# Mutating a minibinder against a Mycetocola DUF3558 domain-containing protein

The target was a DUF3558 domain-containing protein from Mycetocola.

Target sequence: MRQAASPSTVRGRVMRRIATAGAAAFLTVAFVSGCSGATPPDDASAPTPTATEEGPRPTPSAVAEPTPVGTIIPGECEDIYGPDMFAGLQDDMPPLNDPSMADPNFSNVDELEELVRSVEYLQCTWGGAGEMGIVTAVAKVSEEQSTEAQAIMESNGYDCYQQLQGTRCVNREELEGNTVGESHFLREDVWLSTLWVNAPIRGYTENIVNAIWG

Starting minibinder sequence: MVIEKKEFEVNGLPAVQYIVEADSVEEAKKEIEKLKEEFEKKYGPNYKAVIFMVKDLEGKVFANVILYKLEQ

In silico complex, binder last:
Amino acid sequence: MRQAASPSTVRGRVMRRIATAGAAAFLTVAFVSGCSGATPPDDASAPTPTATEEGPRPTPSAVAEPTPVGTIIPGECEDIYGPDMFAGLQDDMPPLNDPSMADPNFSNVDELEELVRSVEYLQCTWGGAGEMGIVTAVAKVSEEQSTEAQAIMESNGYDCYQQLQGTRCVNREELEGNTVGESHFLREDVWLSTLWVNAPIRGYTENIVNAIWG
Amino acid sequence: MVIEKKEFEVNGLPAVQYIVEADSVEEAKKEIEKLKEEFEKKYGPNYKAVIFMVKDLEGKVFANVILYKLEQ
Repeated sequence: MRQAASPSTVRGRVMRRIATAGAAAFLTVAFVSGCSGATPPDDASAPTPTATEEGPRPTPSAVAEPTPVGTIIPGECEDIYGPDMFAGLQDDMPPLNDPSMADPNFSNVDELEELVRSVEYLQCTWGGAGEMGIVTAVAKVSEEQSTEAQAIMESNGYDCYQQLQGTRCVNREELEGNTVGESHFLREDVWLSTLWVNAPIRGYTENIVNAIWG
Repeated sequence: MVIEKKEFEVNGLPAVQYIVEADSVEEAKKEIEKLKEEFEKKYGPNYKAVIFMVKDLEGKVFANVILYKLEQ
């Protein structure tokens, strides 16, 4: 359950104790085992595992088939964009998912950050730690969570409007040279959450929508 | 620790961008709160912060922090 990872070191060059010796092999001898000699020879006759492949497993009788699973979110970041947008991001904002951005914030509104962290999401980041970057979460949400996210954004002054069969909410400012802000899109059971700083995001959210639903 | 600072304007009002580096999120947040307090002391409470903070796999934190004044 818990691991207690404590920082320890400092300045030590390396000290690796590799396989140390310590080979004190303690063979503890077992007791005698009174055995009535019933040990069969070995013939490993493996009892075949009778494959009873007829084990009747209960088939769920009513999968409202197919259950409305909702929108399928791709498992890889390359697949949430059209190919031209993905290639452009690789050229203009490399790299994808740099380890220096492994744990970014998704929003500057605390309640929204907590909400996106509370659901399942695919994280896609562009750029490294620096003055420019894009962070996107593609999250699966319930109807209540989607409504909650929209209400949080409205009460925090985001500009929300309908587009692309869903709701887009944005909060952006023009800074000299680039923009900064958040752009969120909610449709059905998906929430696309993007935070960016000084990055070219024209058409970014729309491209993802086209890749996911189009 | 602040490793870069750049002053500019947003809509004609004061703004500043900081790059902060720290060995933990707690240290970074503490530094960021100090920067927000300084900005608020100088320009008042009607401002926003945009924070782009990341932590790498070794725990090192890098934050791009932009503070900018809002219209009254």

All structures and binding outcomes reported here were computed, not measured.

## Step 1: Phe52Trp and Phe62Met

In our computational screen, Phe52Trp with Phe62Met was predicted to weaken binding. In the binder's third strand, Phe52 had filled a nonpolar patch formed by target Met101, Gly133, Val135, Leu195 and Val197, while fourth-strand Phe62 lay against target Ala129. The variant had no reliable pose. Tryptophan may have been too bulky, although either mutation could have been responsible.

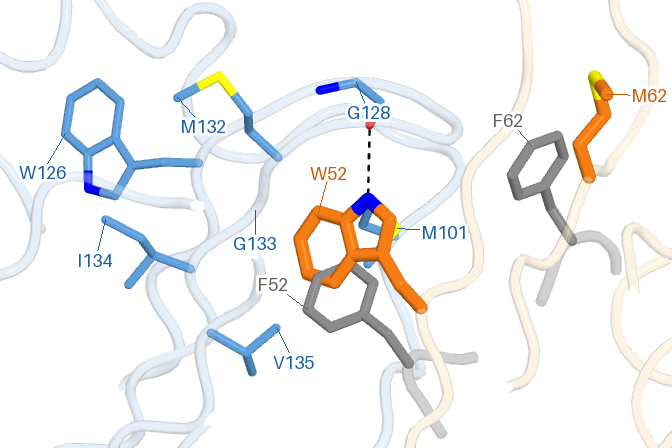
Phe52Trp and Phe62Met near target Met101, Gly133 and Val135, with old side chains gray, new ones orange and target residues blue. In every panel, a dashed line is a polar contact in that particular model; the discussion ignores those that don't recur across predictions.

## Step 2: Gln17Lys and Met53Ile

Predicted affinity declined with Gln17Lys and Met53Ile. Second-strand Gln17 had only grazed target Glu131 and Asn198, whereas third-strand Met53 hydrogen-bonded through its backbone to target Asn105. Isoleucine retains those backbone groups, so the contacts did not explain why the variant could not be placed with confidence.

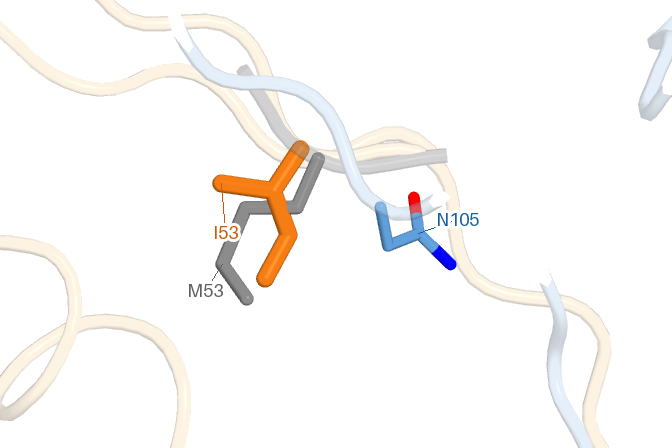
Met53Ile beside target Asn105, with the variant overlaid on the earlier pose.

## Step 3: Ile51Gly

Against the target, the Ile51Gly variant was predicted to perform worse than the working design, still the starting sequence. The backbone of Ile51 had hydrogen-bonded to target Asn105 and Asn108, and no dependable pose remained with glycine. The branched side chain may have held this part of the third strand in shape for those bonds.

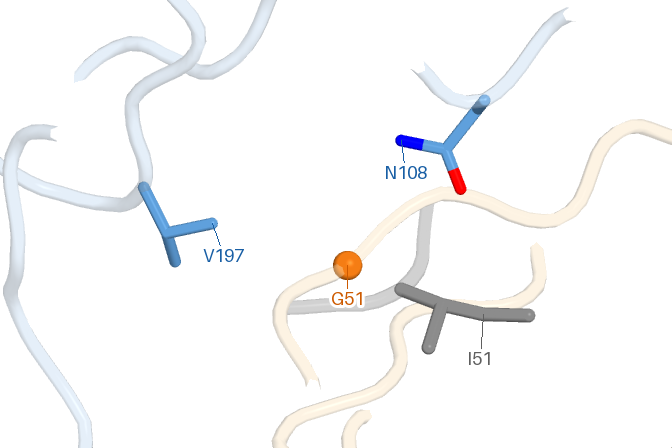
Ile51Gly near target Asn108 and Val197, overlaid on the earlier pose.

## Step 4: Ile51Ala and Tyr68Lys

The screen predicted weaker binding for Ile51Ala with Tyr68Lys, and yielded no trustworthy pose. Fourth-strand Tyr68 had rested on target Glu173, a plausible partner for lysine. The result was consistent with position 51 needing a substantial side chain, but did not separate the two mutations.

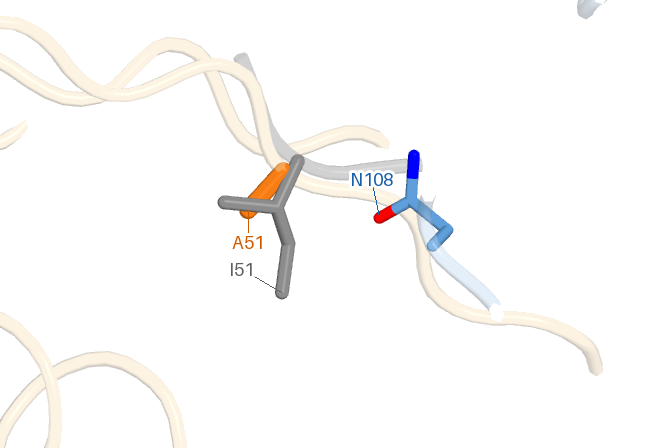
Ile51Ala beside target Asn108, overlaid on the earlier pose.

## Step 5: Val54Gly and Asp56Glu

Val54Gly with Asp56Glu lowered predicted affinity. In the third strand, Val54 had contacted target Met101, Pro104 and Ala129, and Asp56 had touched target Ser100. One side chain was removed and the other lengthened, and with the pose left uncertain, neither could be singled out.

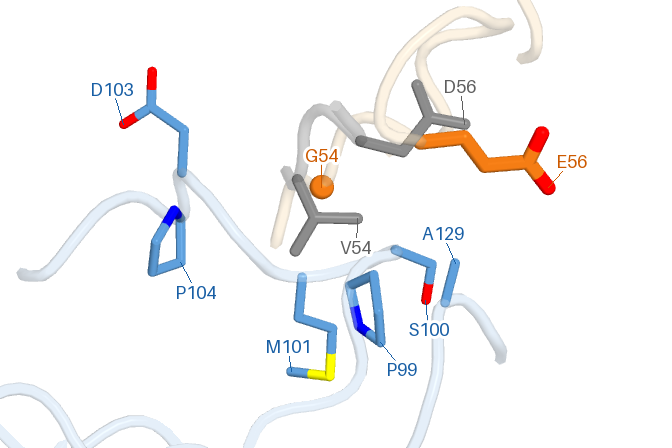
Val54Gly and Asp56Glu near target Ser100, Met101 and Pro104, overlaid on the earlier pose.

## Step 6: Ala49Pro and Phe52Asp

The Ala49Pro and Phe52Asp variant was expected to fare worse than the working design, and its placement was unresolved. Third-strand Ala49 had only brushed target Asn108, but proline could have distorted the strand. Aspartate would also have brought a charge into the nonpolar patch that Phe52 occupied.

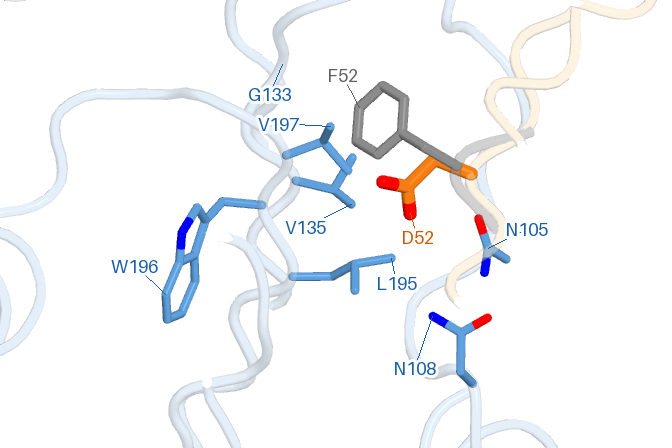
Phe52Asp near target Val135, Leu195 and Val197, overlaid on the earlier pose.

## Step 7: Phe52Val

In our screen, Phe52Val alone was predicted to weaken binding. The packing of Phe52 gave way to no credible pose. Nonpolar character was evidently insufficient: valine, short and branched close to the backbone, probably could not reach far enough toward target Val135 and Val197.

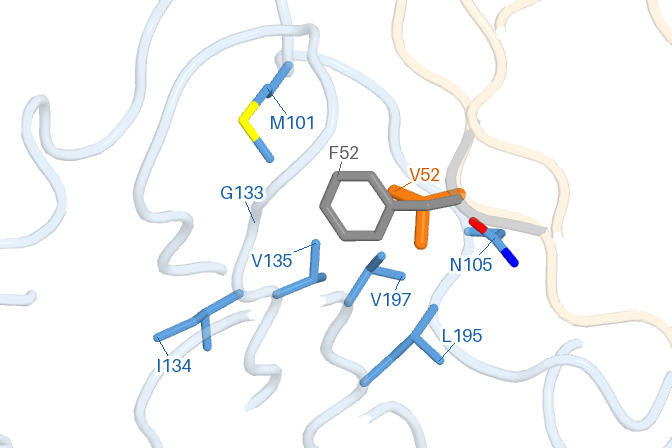
Phe52Val facing target Gly133, Val135 and Val197, overlaid on the earlier pose.

## Step 8: Ala49Gly

Computed affinity barely moved with Ala49Gly. The faint contact with target Asn108 disappeared, and elsewhere binder Lys6 formed a salt bridge with target Glu131. The alanine methyl group appeared to contribute little, and the mutation was not adopted.

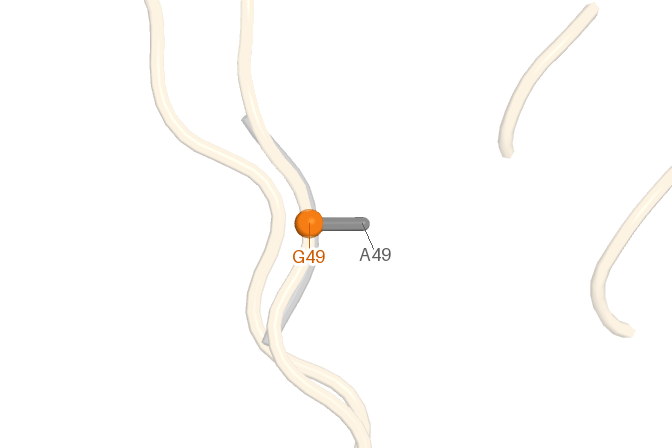
Ala49Gly, with the old binder overlaid on the new pose and no target residue close enough to draw.

## Step 9: Asn11Asp and Phe52Asn

The variant carrying Asn11Asp and Phe52Asn was predicted to perform worse than the working design, with no reliable pose. Asn11, in a binder loop, had made no consistent target contact. Suspicion therefore fell on position 52, where a small polar amide would poorly match the nonpolar patch.

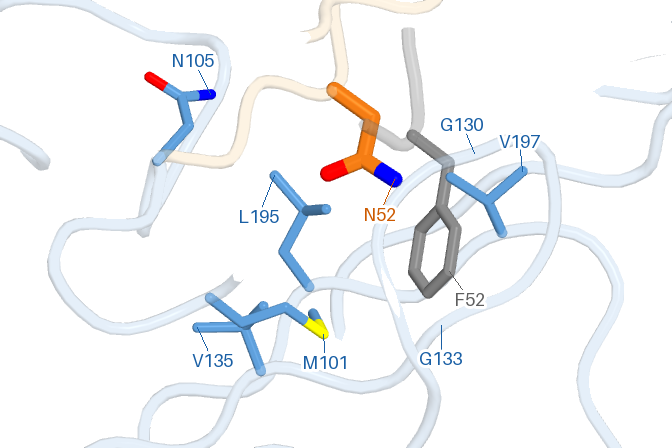
Phe52Asn near target Met101, Val135 and Val197.

## Step 10: Val54Lys and Phe62Trp

The screen indicated a loss of predicted binding for Val54Lys with Phe62Trp. Both original residues had leaned on target Ala129, and both replacements were larger. Crowding against the target's loops might explain why no convincing pose emerged, as might the new charge beside target Met101.

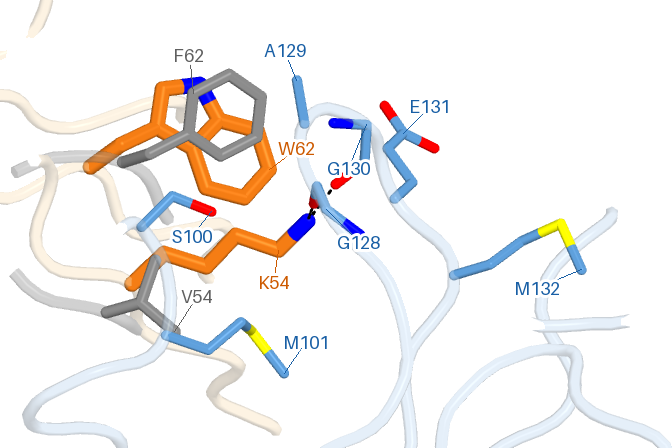
Val54Lys and Phe62Trp near target Met101, Ala129 and Gly130.

## Step 11: Lys48Ile and Met53Phe

Modelled affinity fell with Lys48Ile and Met53Phe. Third-strand Lys48 had made only glancing contact with target Asn171, and Met53 had bonded to target Asn105 through its backbone. Neither contact accounted for the absence of a dependable pose.

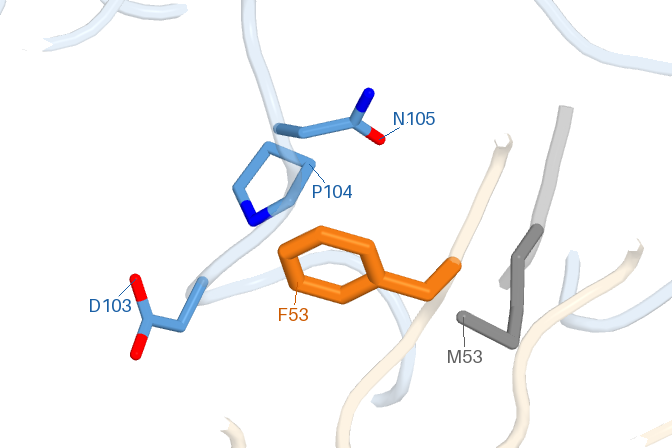
Met53Phe beside target Asp103, Pro104 and Asn105.

## Step 12: Phe52Leu and Asn64Ser

Against the target, the Phe52Leu and Asn64Ser variant was predicted to perform far better, and it became the working design. Leu52 packed against target Gly133, Val135 and Val197, no longer reaching Met101 or Leu195. In the fourth strand, Ser64 gave up the hydrogen bonds Asn64 had made to the backbone of target Gly130 and Glu131, keeping only light contact.

Elsewhere, binder Lys6 formed a salt bridge with target Glu131, and binder Gln17 a hydrogen bond with target Asn198. The smaller side chains may have let the sheet seat more comfortably, with leucine retaining the reach that valine lacked. The gain belonged to the pair, since neither mutation was tested alone.

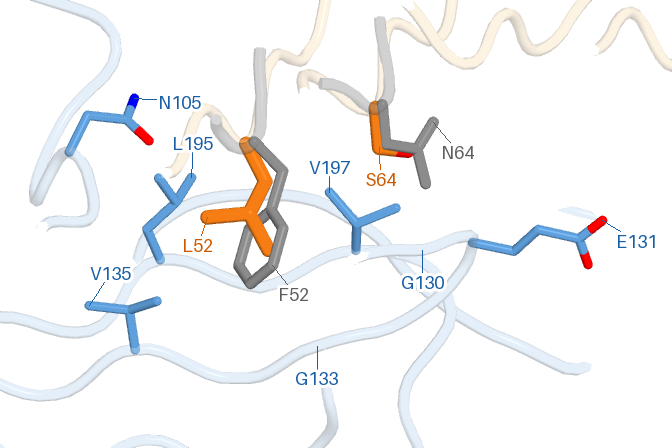
Phe52Leu and Asn64Ser near target Gly130, Glu131, Val135 and Val197.

## Step 13: Val50Pro and Leu52Lys

In our screen, Val50Pro with Leu52Lys was predicted to weaken binding severely. Val50 had packed on target Val180 and Leu52 on the nonpolar patch, but the variant could not be confidently positioned. Proline removes a backbone hydrogen-bond donor from the strand, and lysine is costly to bury; either could have sufficed.

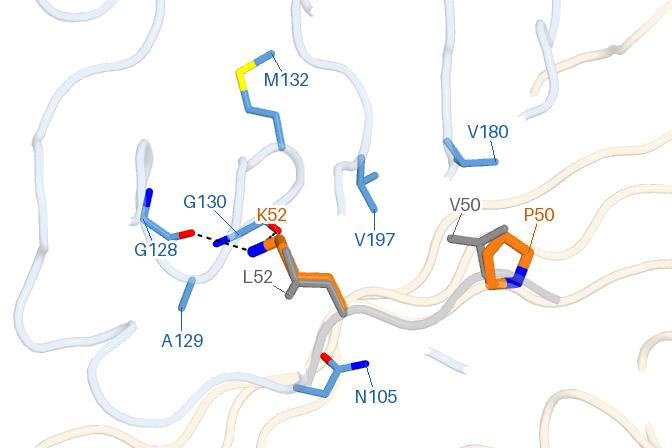
Val50Pro and Leu52Lys near target Val180 and Val197.

## Step 14: Leu57Pro and Tyr68Arg

Predicted affinity rose with Leu57Pro and Tyr68Arg, and both entered the working design. In the loop after the third strand, Leu57 had rested on target Ala102, whereas Pro57 just grazed target Pro99. Arg68 replaced tyrosine's packing on target Glu173 with a salt bridge, and binder Lys48 also came to lie against that glutamate. A stiffer loop, better charge pairing or both may have helped.

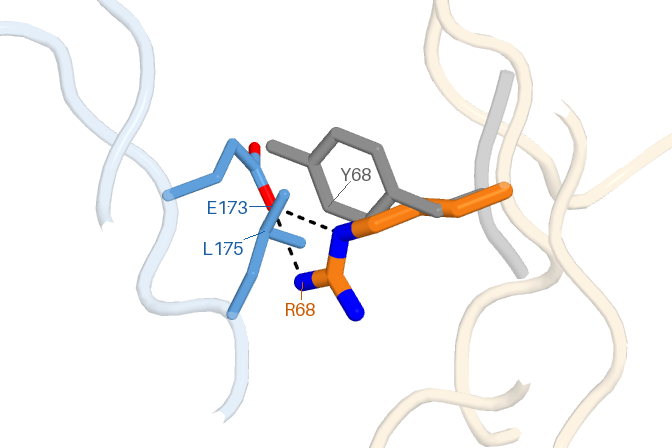
Tyr68Arg beside target Glu173 and Leu175.

## Step 15: Phe8Leu and Val50Met

The Phe8Leu and Val50Met variant was expected to bind less well than the working design. First-strand Leu8 kept the contact with target Leu175 and added Glu176, while Met50 extended beyond target Val180 to Gly181. Binder Ile66 also reached target Val180, but the pose shifted. The added contacts may thus have reflected a displaced binder rather than a closer fit.

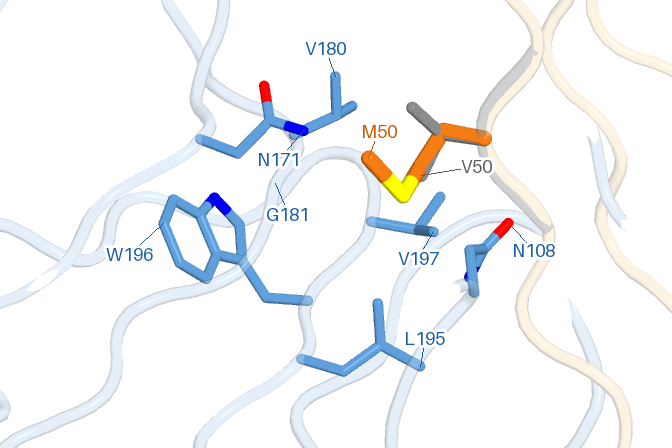
Val50Met near target Val180 and Gly181, with the old binder overlaid on the new pose.

## Step 16: Val54Gly

The screen predicted stronger binding for Val54Gly, which was carried forward. Where valine had packed on target Met101, Pro104 and Ala129, glycine only skimmed target Ser100, Met101, Asp103 and Pro104. However, binder Leu52 gained target Met101 and Trp196, and binder Ile19 packed on target Glu131. Removing the side chain probably let the surfaces settle together. The decline in step 5 could therefore have come from Asp56Glu, or from the different background, which still included Phe52.

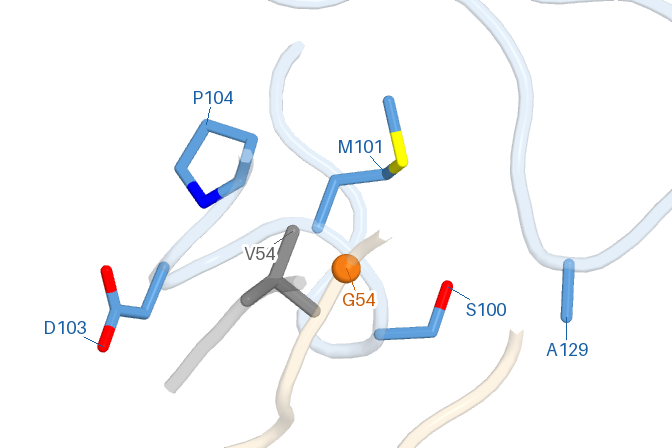
Val54Gly near target Ser100, Met101, Asp103 and Pro104.

## Step 17: Arg68Met

Arg68Met left computed affinity essentially unchanged and was not adopted. Methionine packed on target Glu173 in place of the salt bridge, and binder Ile66 lost its contact with target Leu175. The positive charge at position 68 thus seemed dispensable in this background, cautioning against crediting the gain in step 14 to that bridge alone.

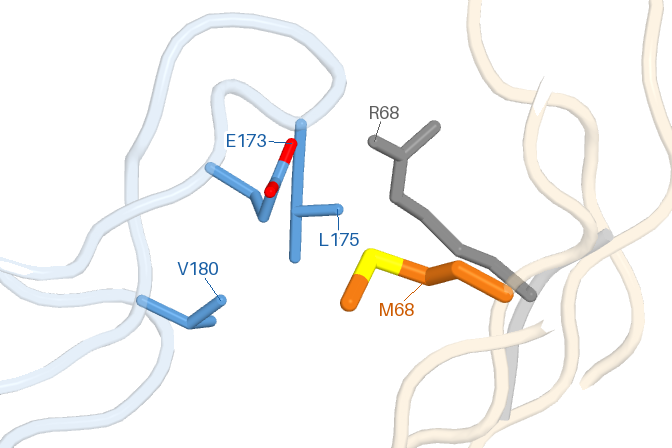
Arg68Met near target Glu173, Leu175 and Val180.

## The resulting design

The best design was that of step 16, combining Phe52Leu, Val54Gly, Leu57Pro, Asn64Ser and Tyr68Arg. It was predicted to bind far better than the starting sequence, with a confidently modelled interface.

Final sequence: MVIEKKEFEVNGLPAVQYIVEADSVEEAKKEIEKLKEEFEKKYGPNYKAVILMGKDPEGKVFASVILRKLEQ

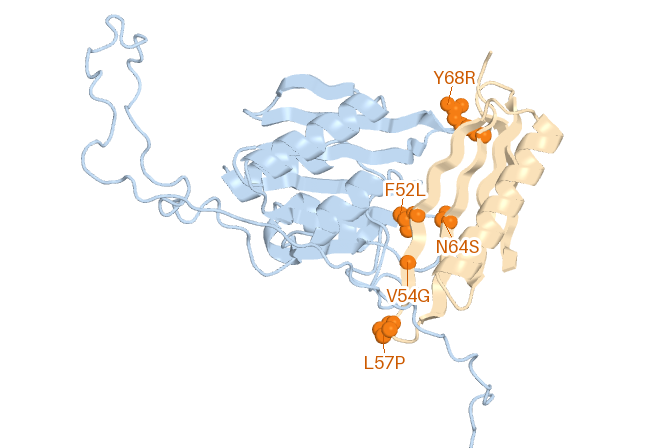
The final complex, with the target pale blue, the binder pale orange and side chains differing from the start as orange spheres.

## What the target wants from a binder

The predictions favored an interface built on the binder's third strand, with the backbone of Ile51, Met53 and Lys55 hydrogen-bonded to the target loop spanning Ser100 to Asn108. At its center, position 52 did best with a medium-sized nonpolar residue, leucine (introduced together with Ser64), against target Met101, Gly133, Val135, Trp196 and Val197. In that setting, glycine was preferred to valine at position 54.

Around this center, the favored design kept nonpolar side chains on nonpolar partners: binder Phe8, Val10 and Ile66 on target Leu175, Val50 on target Val180, Phe62 on target Ala129, and Pro57 on target Pro99 and Ala102. Binder Lys6, Lys48 and Lys55 paired with target Glu131, Glu173 and Asp103, respectively, and binder Gln17 hydrogen-bonded to target Asn198, although none of these was tested alone. Position 68 accepted arginine or methionine.

The predictions argued most directly against glycine at position 51 and valine at 52. Less certainly, because the mutations came in pairs, they disfavored polar, charged or very bulky residues at 52, proline at 49 or 50, replacing Met53, and larger side chains at 50, 54 or 62. Overall, they favored side chains that let the sheet sit close to the target, even at the cost of individual contacts.